# A nanobody against a Streptomyces DUF6262 family protein

The target is a DUF6262 family protein from Streptomyces.

Target sequence: MSTRAGRRGPGGSGSDPARNRHEYTRAKAIQALHEIDAAGMAVTFDAVARAADVSRSWLYTQPDLRAEIERLQAEQQRASADPVPALQQAL

Starting nanobody, numbered sequentially along its chain: DVQLVESGGGVVQPGGSLRLSCVASGYPVSSLWMGWYRQAPGKEREKVAHIRPDGSTYYADSAKGRFTISRDESKNTVYLQMNSLRPEDTAAYYCRASRPSSLPYYWGQGTLVTVSS

Backbone model:
């Protein structure tokens, strides 16, 4: 619940178009990751980059995005292929 | 911060049905990207079904025609209705969620489903 309507308009002194574009780009990339994963498609850096219209190198600069893409890739490889090396199989 | 609690697992005979529930706290299910995963003993975790914020769904081939994912916004809960159960459906079933345009993915603790005669 919002505590008050701020008097700050979109052009307040704290506004920064470059920061706003960066936040928008991150949101689009995370959204693209969610869409690819939700559709059961292979999660790869190339797929996320194409869907979000960003470069692979930009994705690598986003630590949380990079880590999650890598994690999901590893899970998909274990589910669909011979699991070597598979940590869960070493139980 | 999103918390997920699964329930509804149990022991059932082949051909039977179970309805799994995943109660979410901290965020409306109508806005969450939610899915069901399962892991059988000695096997890798696999996606079973997914529901997007807009309500559209995805099913793995192993689930199509037998399982239905749905949600009830008034209870902030996502369900997996599992029909025509088979021994190979025996697994721990996990609920996973993520917020729009945000990380991380959140996991529940799992609920056990055993299908045996």
């Amino acid at each position: 619940m919002s505590t008050r309507a701020g008097r700050r308009g979109p052009g307040g002194s704290g506004s920064d178009p470059a920061r706003n574009r960066h936040e928008y780009t991150r949101a689009k990339a995370i959204q693209a990751l969610h869409e690819i994963d939700a559709a059961g498609m292979a999660v790869t850096f190339d797929a996320v980059a194409r869907a979000a219209d960003v470069s692979r190198s930009w994705l690598y600069t986003q630590p949380d995005l990079r880590a999650e893409i890598e994690r999901l890739q590893a899970e998909q490889q274990r589910a669909s292929a011979d699991p070597v090396p598979a940590l869960q199989q070493a139980l | 911060d999103v918390q997920l609690v699964e329930s509804g697992g149990g022991v059932v005979q082949p051909g039977g049905s179970l309805r799994l529930s995943c109660v979410a706290s901290g965020y409306p299910v109508s806005s969450l990207w939610m899915g069901w995963y399962r892991q059988a003993p000695g096997k890798e975790r696999e996606k079973v079904a997914h529901i997007r914020p807009d309500g559209s769904t995805y099913y793995a081939d192993s689930a199509k025609g037998r399982f239905t994912i749905s949600r009830d916004e008034s209870k902030n809960t996502v369900y997996l209705q599992m029909n025509s159960l088979r021994p190979e459906d025996t697994a721990a079933y996990y609920c996973r969620a993520s917020r729009p345009s945000s990380l991380p993915y959140y996991w529940g603790q799992g609920t056990l489903v055993t299908v045996s005669s």

All structures and binding effects described here are predicted by computation, and none is measured in the laboratory.

## CDR1, CDR2 and position 103 of CDR3

The first mutation is W33F, in the binder's CDR1, where tryptophan lies against the target's helical residues H34, E35 and A38. The W33F mutant shows better predicted binding and becomes the parent sequence. Phenylalanine keeps these contacts and adds target Q31, while binder P100 gains a backbone hydrogen bond to Q31. The smaller ring probably lets the binder settle into a better fit.

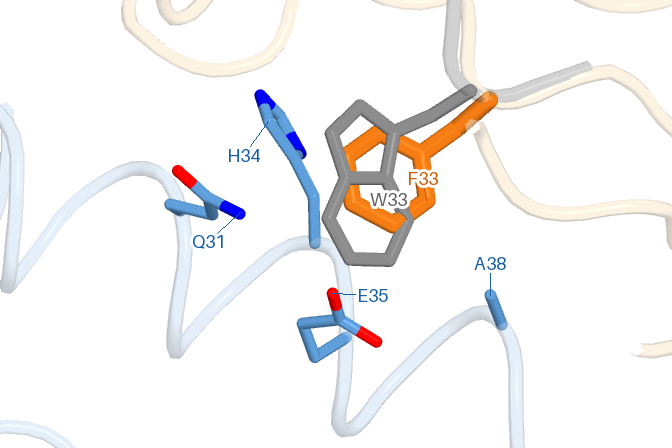
W33F beside target Q31, H34, E35 and A38, with the old side chain gray, the new one orange and the target's residues blue. In every panel, a dashed line is a polar contact in that particular model; the description keeps to bonds found in a majority of the models.

L103M changes a CDR3 leucine that nestles among target I30, D64, L65 and E68. The interface after L103M is predicted to be less stable. Methionine touches the same residues, although the pose shifts. Its flexible, unbranched chain may fill this site less snugly.

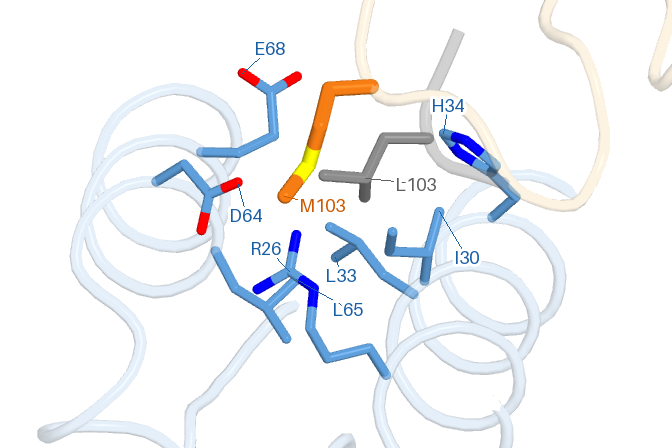
L103M among target I30, D64, L65 and E68.

In CDR2, R52T replaces an arginine that forms a salt bridge with target E35 and rests on A38. With this swap the nanobody is expected to be a stronger binder, and the mutant becomes the parent sequence. Threonine only grazes target A38, but the pose adjusts and binder Y58 moves onto that alanine. The salt bridge is evidently dispensable, perhaps because an exposed ion pair repays little of the cost of immobilizing arginine.

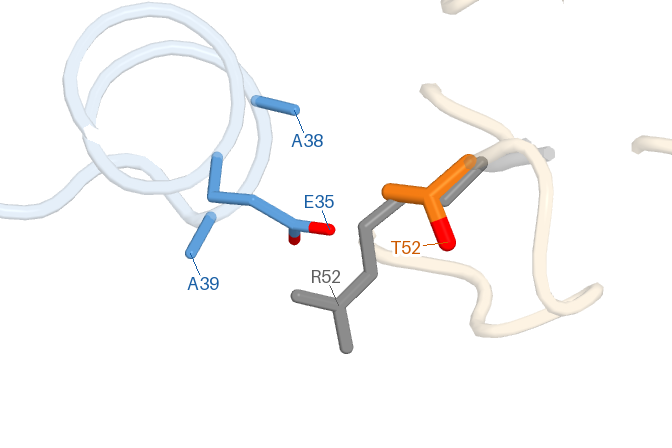
R52T near target E35, A38 and A39.

L103N puts an amide in place of the leucine that meets target I30, D64, L65 and E68. Predicted affinity falls sharply. The mutant has no reliable binding pose, so its contacts cannot be read. A polar group is probably a poor partner for the hydrocarbon side chains of target I30 and L65.

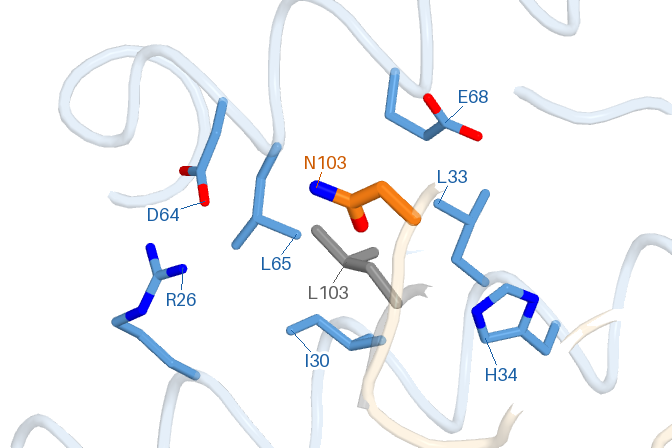
L103N with target I30, D64, L65 and E68 nearby.

## CDR3 and the target surface from A27 to G40

R99I and P104I enter CDR3 together. The backbone of binder R99 hydrogen-bonds to target H34, whereas binder P104 makes no lasting contact. The double mutant shows better predicted binding and becomes the parent sequence. Neither isoleucine engages the target much, but the pose shifts, and binder Y105 transfers its hydrogen bond from target H34 to E68. The benefit may come from loop shape, and it cannot be assigned to either mutation alone.

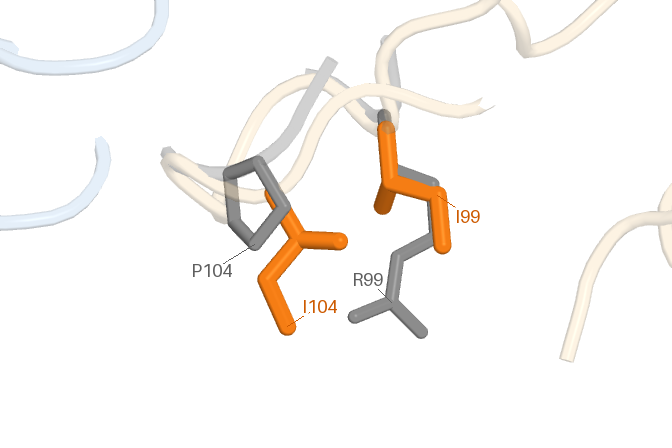
R99I and P104I, with no target residue close enough to be drawn.

F33Y adds a hydroxyl to the binder ring that lies on target Q31, H34 and E35. The modelled interface is about as stable as before, and the parent sequence keeps F33. Tyrosine retains the packing and adds hydrogen bonds to target Q31 and E35. These may merely compensate for the bonds to water that they replace.

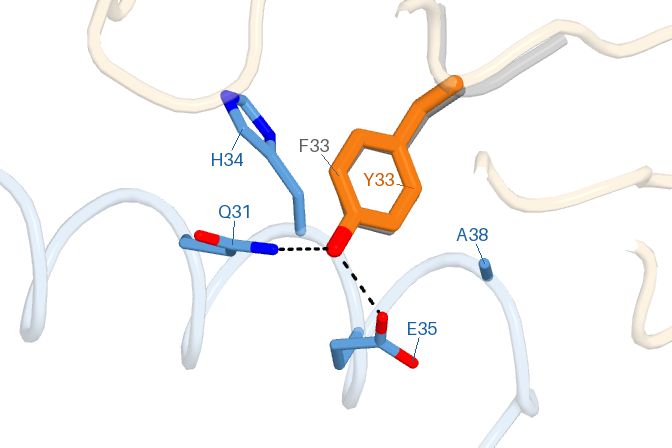
F33Y beside target Q31, H34, E35 and A38.

F33L and Y58T together remove the binder ring on target Q31, H34 and E35 and the CDR2 ring on target A38 and A39. The nanobody ends up a much weaker binder in the prediction. The new leucine reaches only target H34, and the threonine hydrogen-bonds to the backbone of target A38. Lost packing is the likely cause, although each mutation's share is unknown.

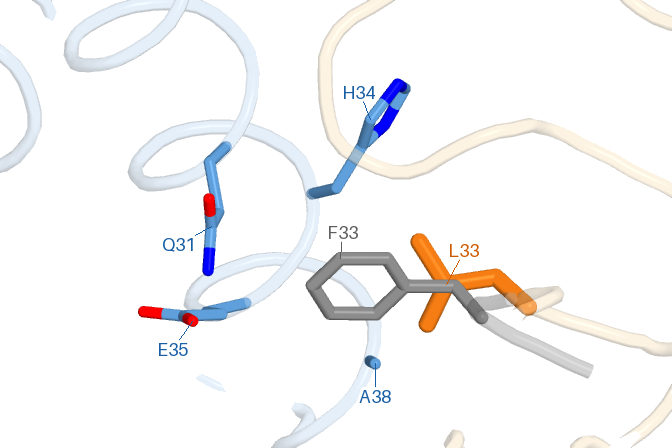
F33L beside target Q31, H34, E35 and A38.

The next mutant combines R96K and S101P in CDR3. Binder R96 forms a salt bridge with target D37, and binder S101 brushes target A27 and I30. Computed affinity falls steeply. Lysine keeps the salt bridge and proline packs against A27 and I30, but the pose shifts and binder P100 loses its backbone hydrogen bond to target Q31. Proline may distort the loop, or lysine may be an inadequate substitute for arginine; this pair cannot distinguish the two.

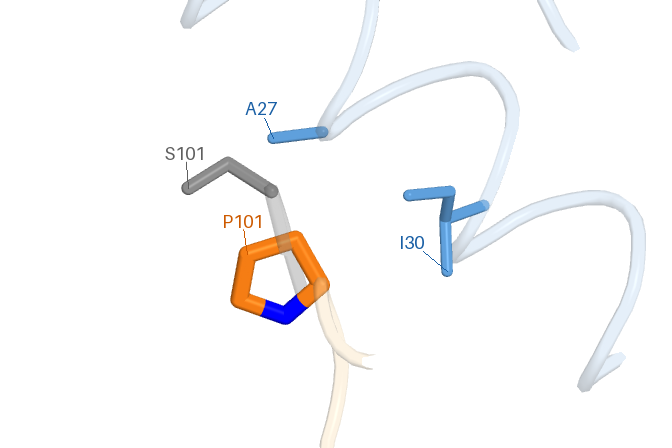
S101P next to target A27 and I30.

Y58R replaces the binder tyrosine that covers target A38 and A39. The mutant shows poorer predicted binding. Arginine hydrogen-bonds to the backbone of target A39 and lies along A39 and the loop residue G40, leaving A38. A flat ring probably covers the small alanine side chains better than a flexible, charged chain does.

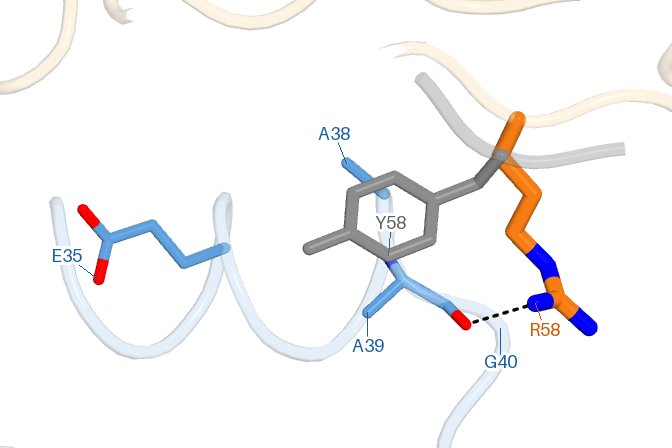
Y58R near target A38, A39 and G40.

## The target's I30–L65 patch and the surroundings of D37

L103H introduces an imidazole where binder leucine contacts target I30, D64, L65 and E68. The interface is predicted to be far less stable. As with asparagine, no dependable pose emerges. Together with the milder loss from methionine, this suggests that the site needs both nonpolar character and a shape like leucine's.

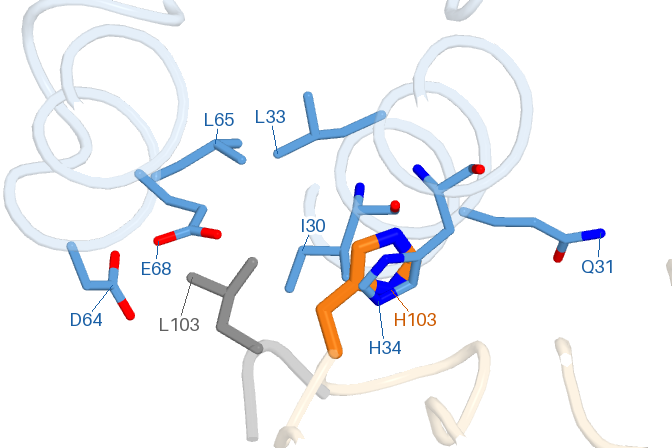
L103H, laid onto the parent sequence's pose, among target I30, D64, L65 and E68.

S98E lengthens a CDR3 serine that sits against target H34 and gives it a negative charge. The mutant is expected to bind much like the parent sequence, which retains S98. Glutamate still lies on H34 but comes close to the like charge of target D37. Any benefit from the longer chain may be offset by repulsion.

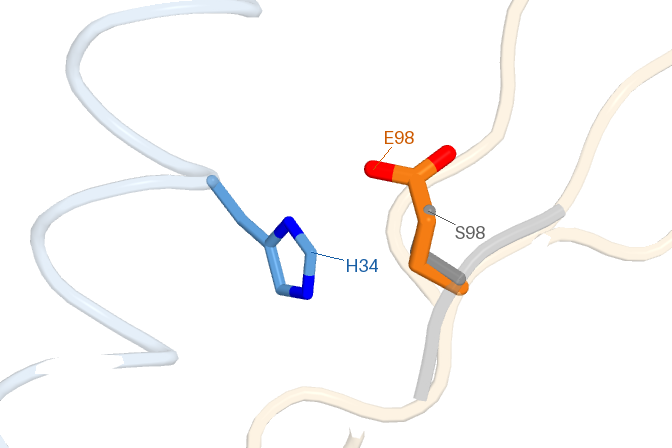
S98E against target H34.

Y58F removes the hydroxyl from the binder ring over target A38 and A39. Predicted affinity holds, and the parent sequence keeps Y58. Phenylalanine covers the same alanines, suggesting that the ring supplies the useful contact and the hydroxyl adds little.

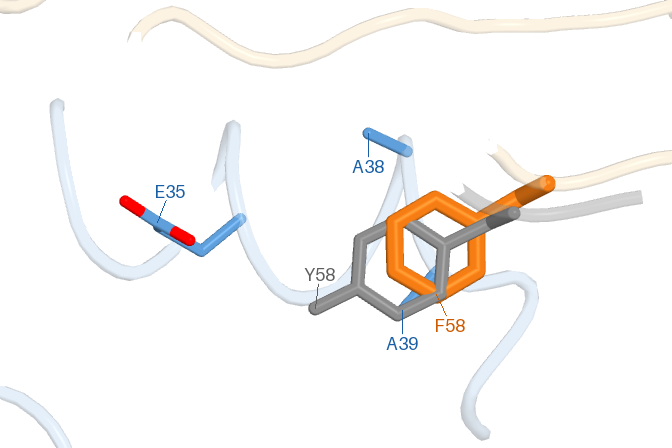
Y58F near target E35, A38 and A39.

R96Y exchanges the binder arginine paired with target D37 for a neutral aromatic residue. The mutant shows far poorer predicted binding. It cannot be placed on the target with confidence. Loss of the salt bridge is a likely cause, though the bulky ring may also fit badly. Unlike the earlier pairing with target E35, this one appears important.

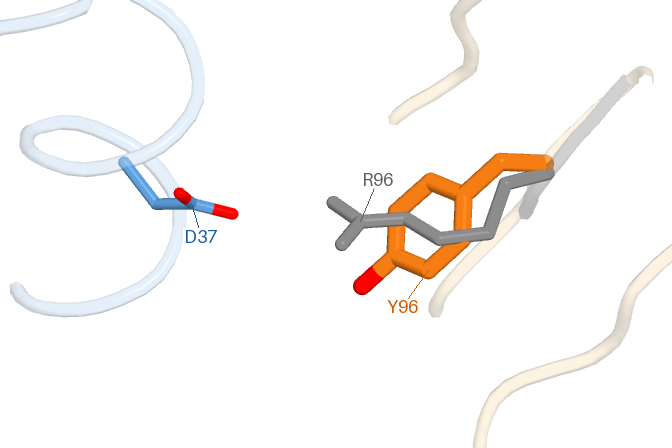
R96Y, laid onto the parent sequence's pose, beside target D37.

## The loops around target Q31 and H34

F33N and H50W are made together. Binder F33 lies on target Q31, H34 and E35, and binder H50, in CDR2, contacts target A38. The modelled interface is less stable. Asparagine hydrogen-bonds to Q31 but loses the ring's packing, tryptophan stays on A38, and binder D54 approaches the like charge of target E35. Lost packing and repulsion could both contribute, and the effects of the two mutations cannot be separated.

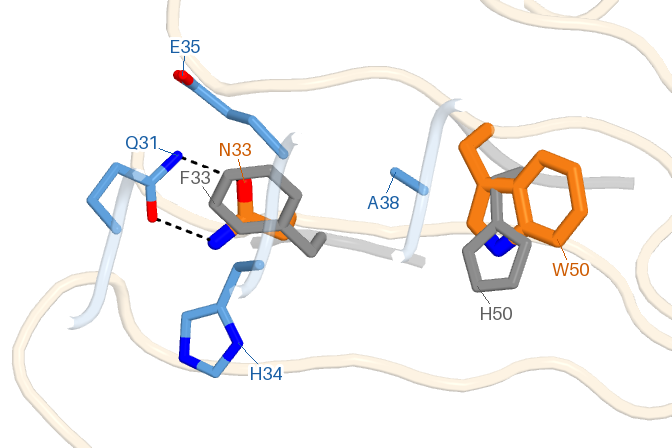
F33N and H50W beside target Q31, H34, E35 and A38.

S101T adds a methyl group to the binder serine that lightly touches target A27 and I30. The nanobody is predicted to bind about as well as the parent sequence, so S101 stays. Threonine packs on target A27, while binder R96 comes near the positively charged target R71. These small changes may cancel, or both may matter little.

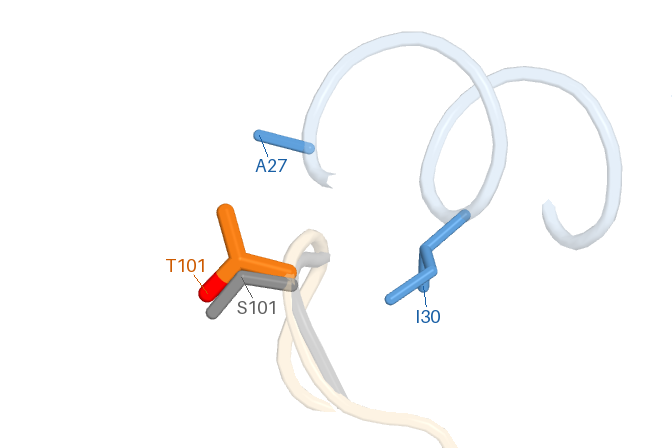
S101T next to target A27 and I30.

F33S substitutes a small polar residue for the binder ring on target Q31, H34 and E35. Computed affinity drops sharply. Serine makes no sustained contact, the pose shifts, and binder S98 no longer rests on target H34. This single mutation supports the inference that position 33 needs enough bulk to cover the helix surface.

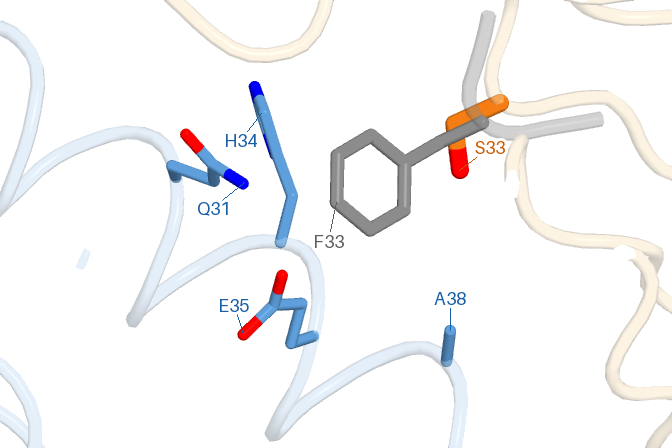
F33S beside target Q31, H34, E35 and A38.

Y105L replaces the CDR3 tyrosine that lies against target H34 and E68 and hydrogen-bonds to E68. The mutant shows essentially unchanged predicted binding and is not carried forward. Leucine only skims target E68 and R71. The contacts do not explain why losing so much of the tyrosine's interaction costs so little.

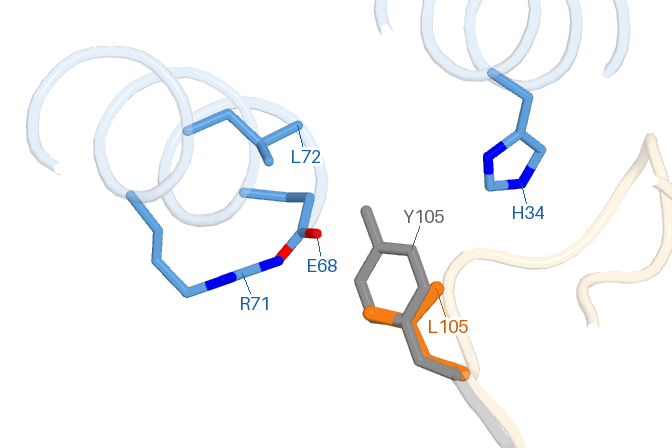
Y105L near target H34, E68, R71 and L72.

## What the target asks of a binder

The best design carries W33F, R52T, R99I and P104I. It has a confidently modelled interface and is predicted to bind far better than the starting nanobody.

Final sequence: DVQLVESGGGVVQPGGSLRLSCVASGYPVSSLFMGWYRQAPGKEREKVAHITPDGSTYYADSAKGRFTISRDESKNTVYLQMNSLRPEDTAAYYCRASIPSSLIYYWGQGTLVTVSS

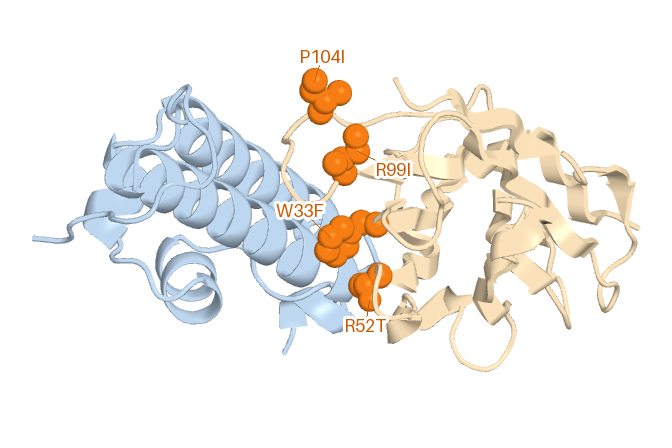
The final complex, with the target pale blue, the binder pale orange and the side chains that differ from the start shown as orange spheres.

The predictions favor leucine at binder position 103, against target I30 and L65, and a phenylalanine or tyrosine ring at position 33, across target Q31, H34 and E35. They favor keeping binder R96 paired with target D37, and tyrosine or phenylalanine at position 58 over target A38 and A39. The model also includes a salt bridge from binder framework K47 to target D37, binder H50 on target A38, and backbone hydrogen bonds from binder P100 and S102 to target Q31 and H34, respectively, though none is tested in isolation.

Elsewhere the predictions prefer threonine to arginine at binder position 52, favor the isoleucines at 99 and 104 as a pair, and tolerate E98, T101 or L105. They argue against methionine and especially polar residues at 103, a small side chain at 33, arginine at 58, tyrosine at 96, and the combination of K96 with P101. On this target, they generally favor well-fitted packing over additional side-chain hydrogen bonds.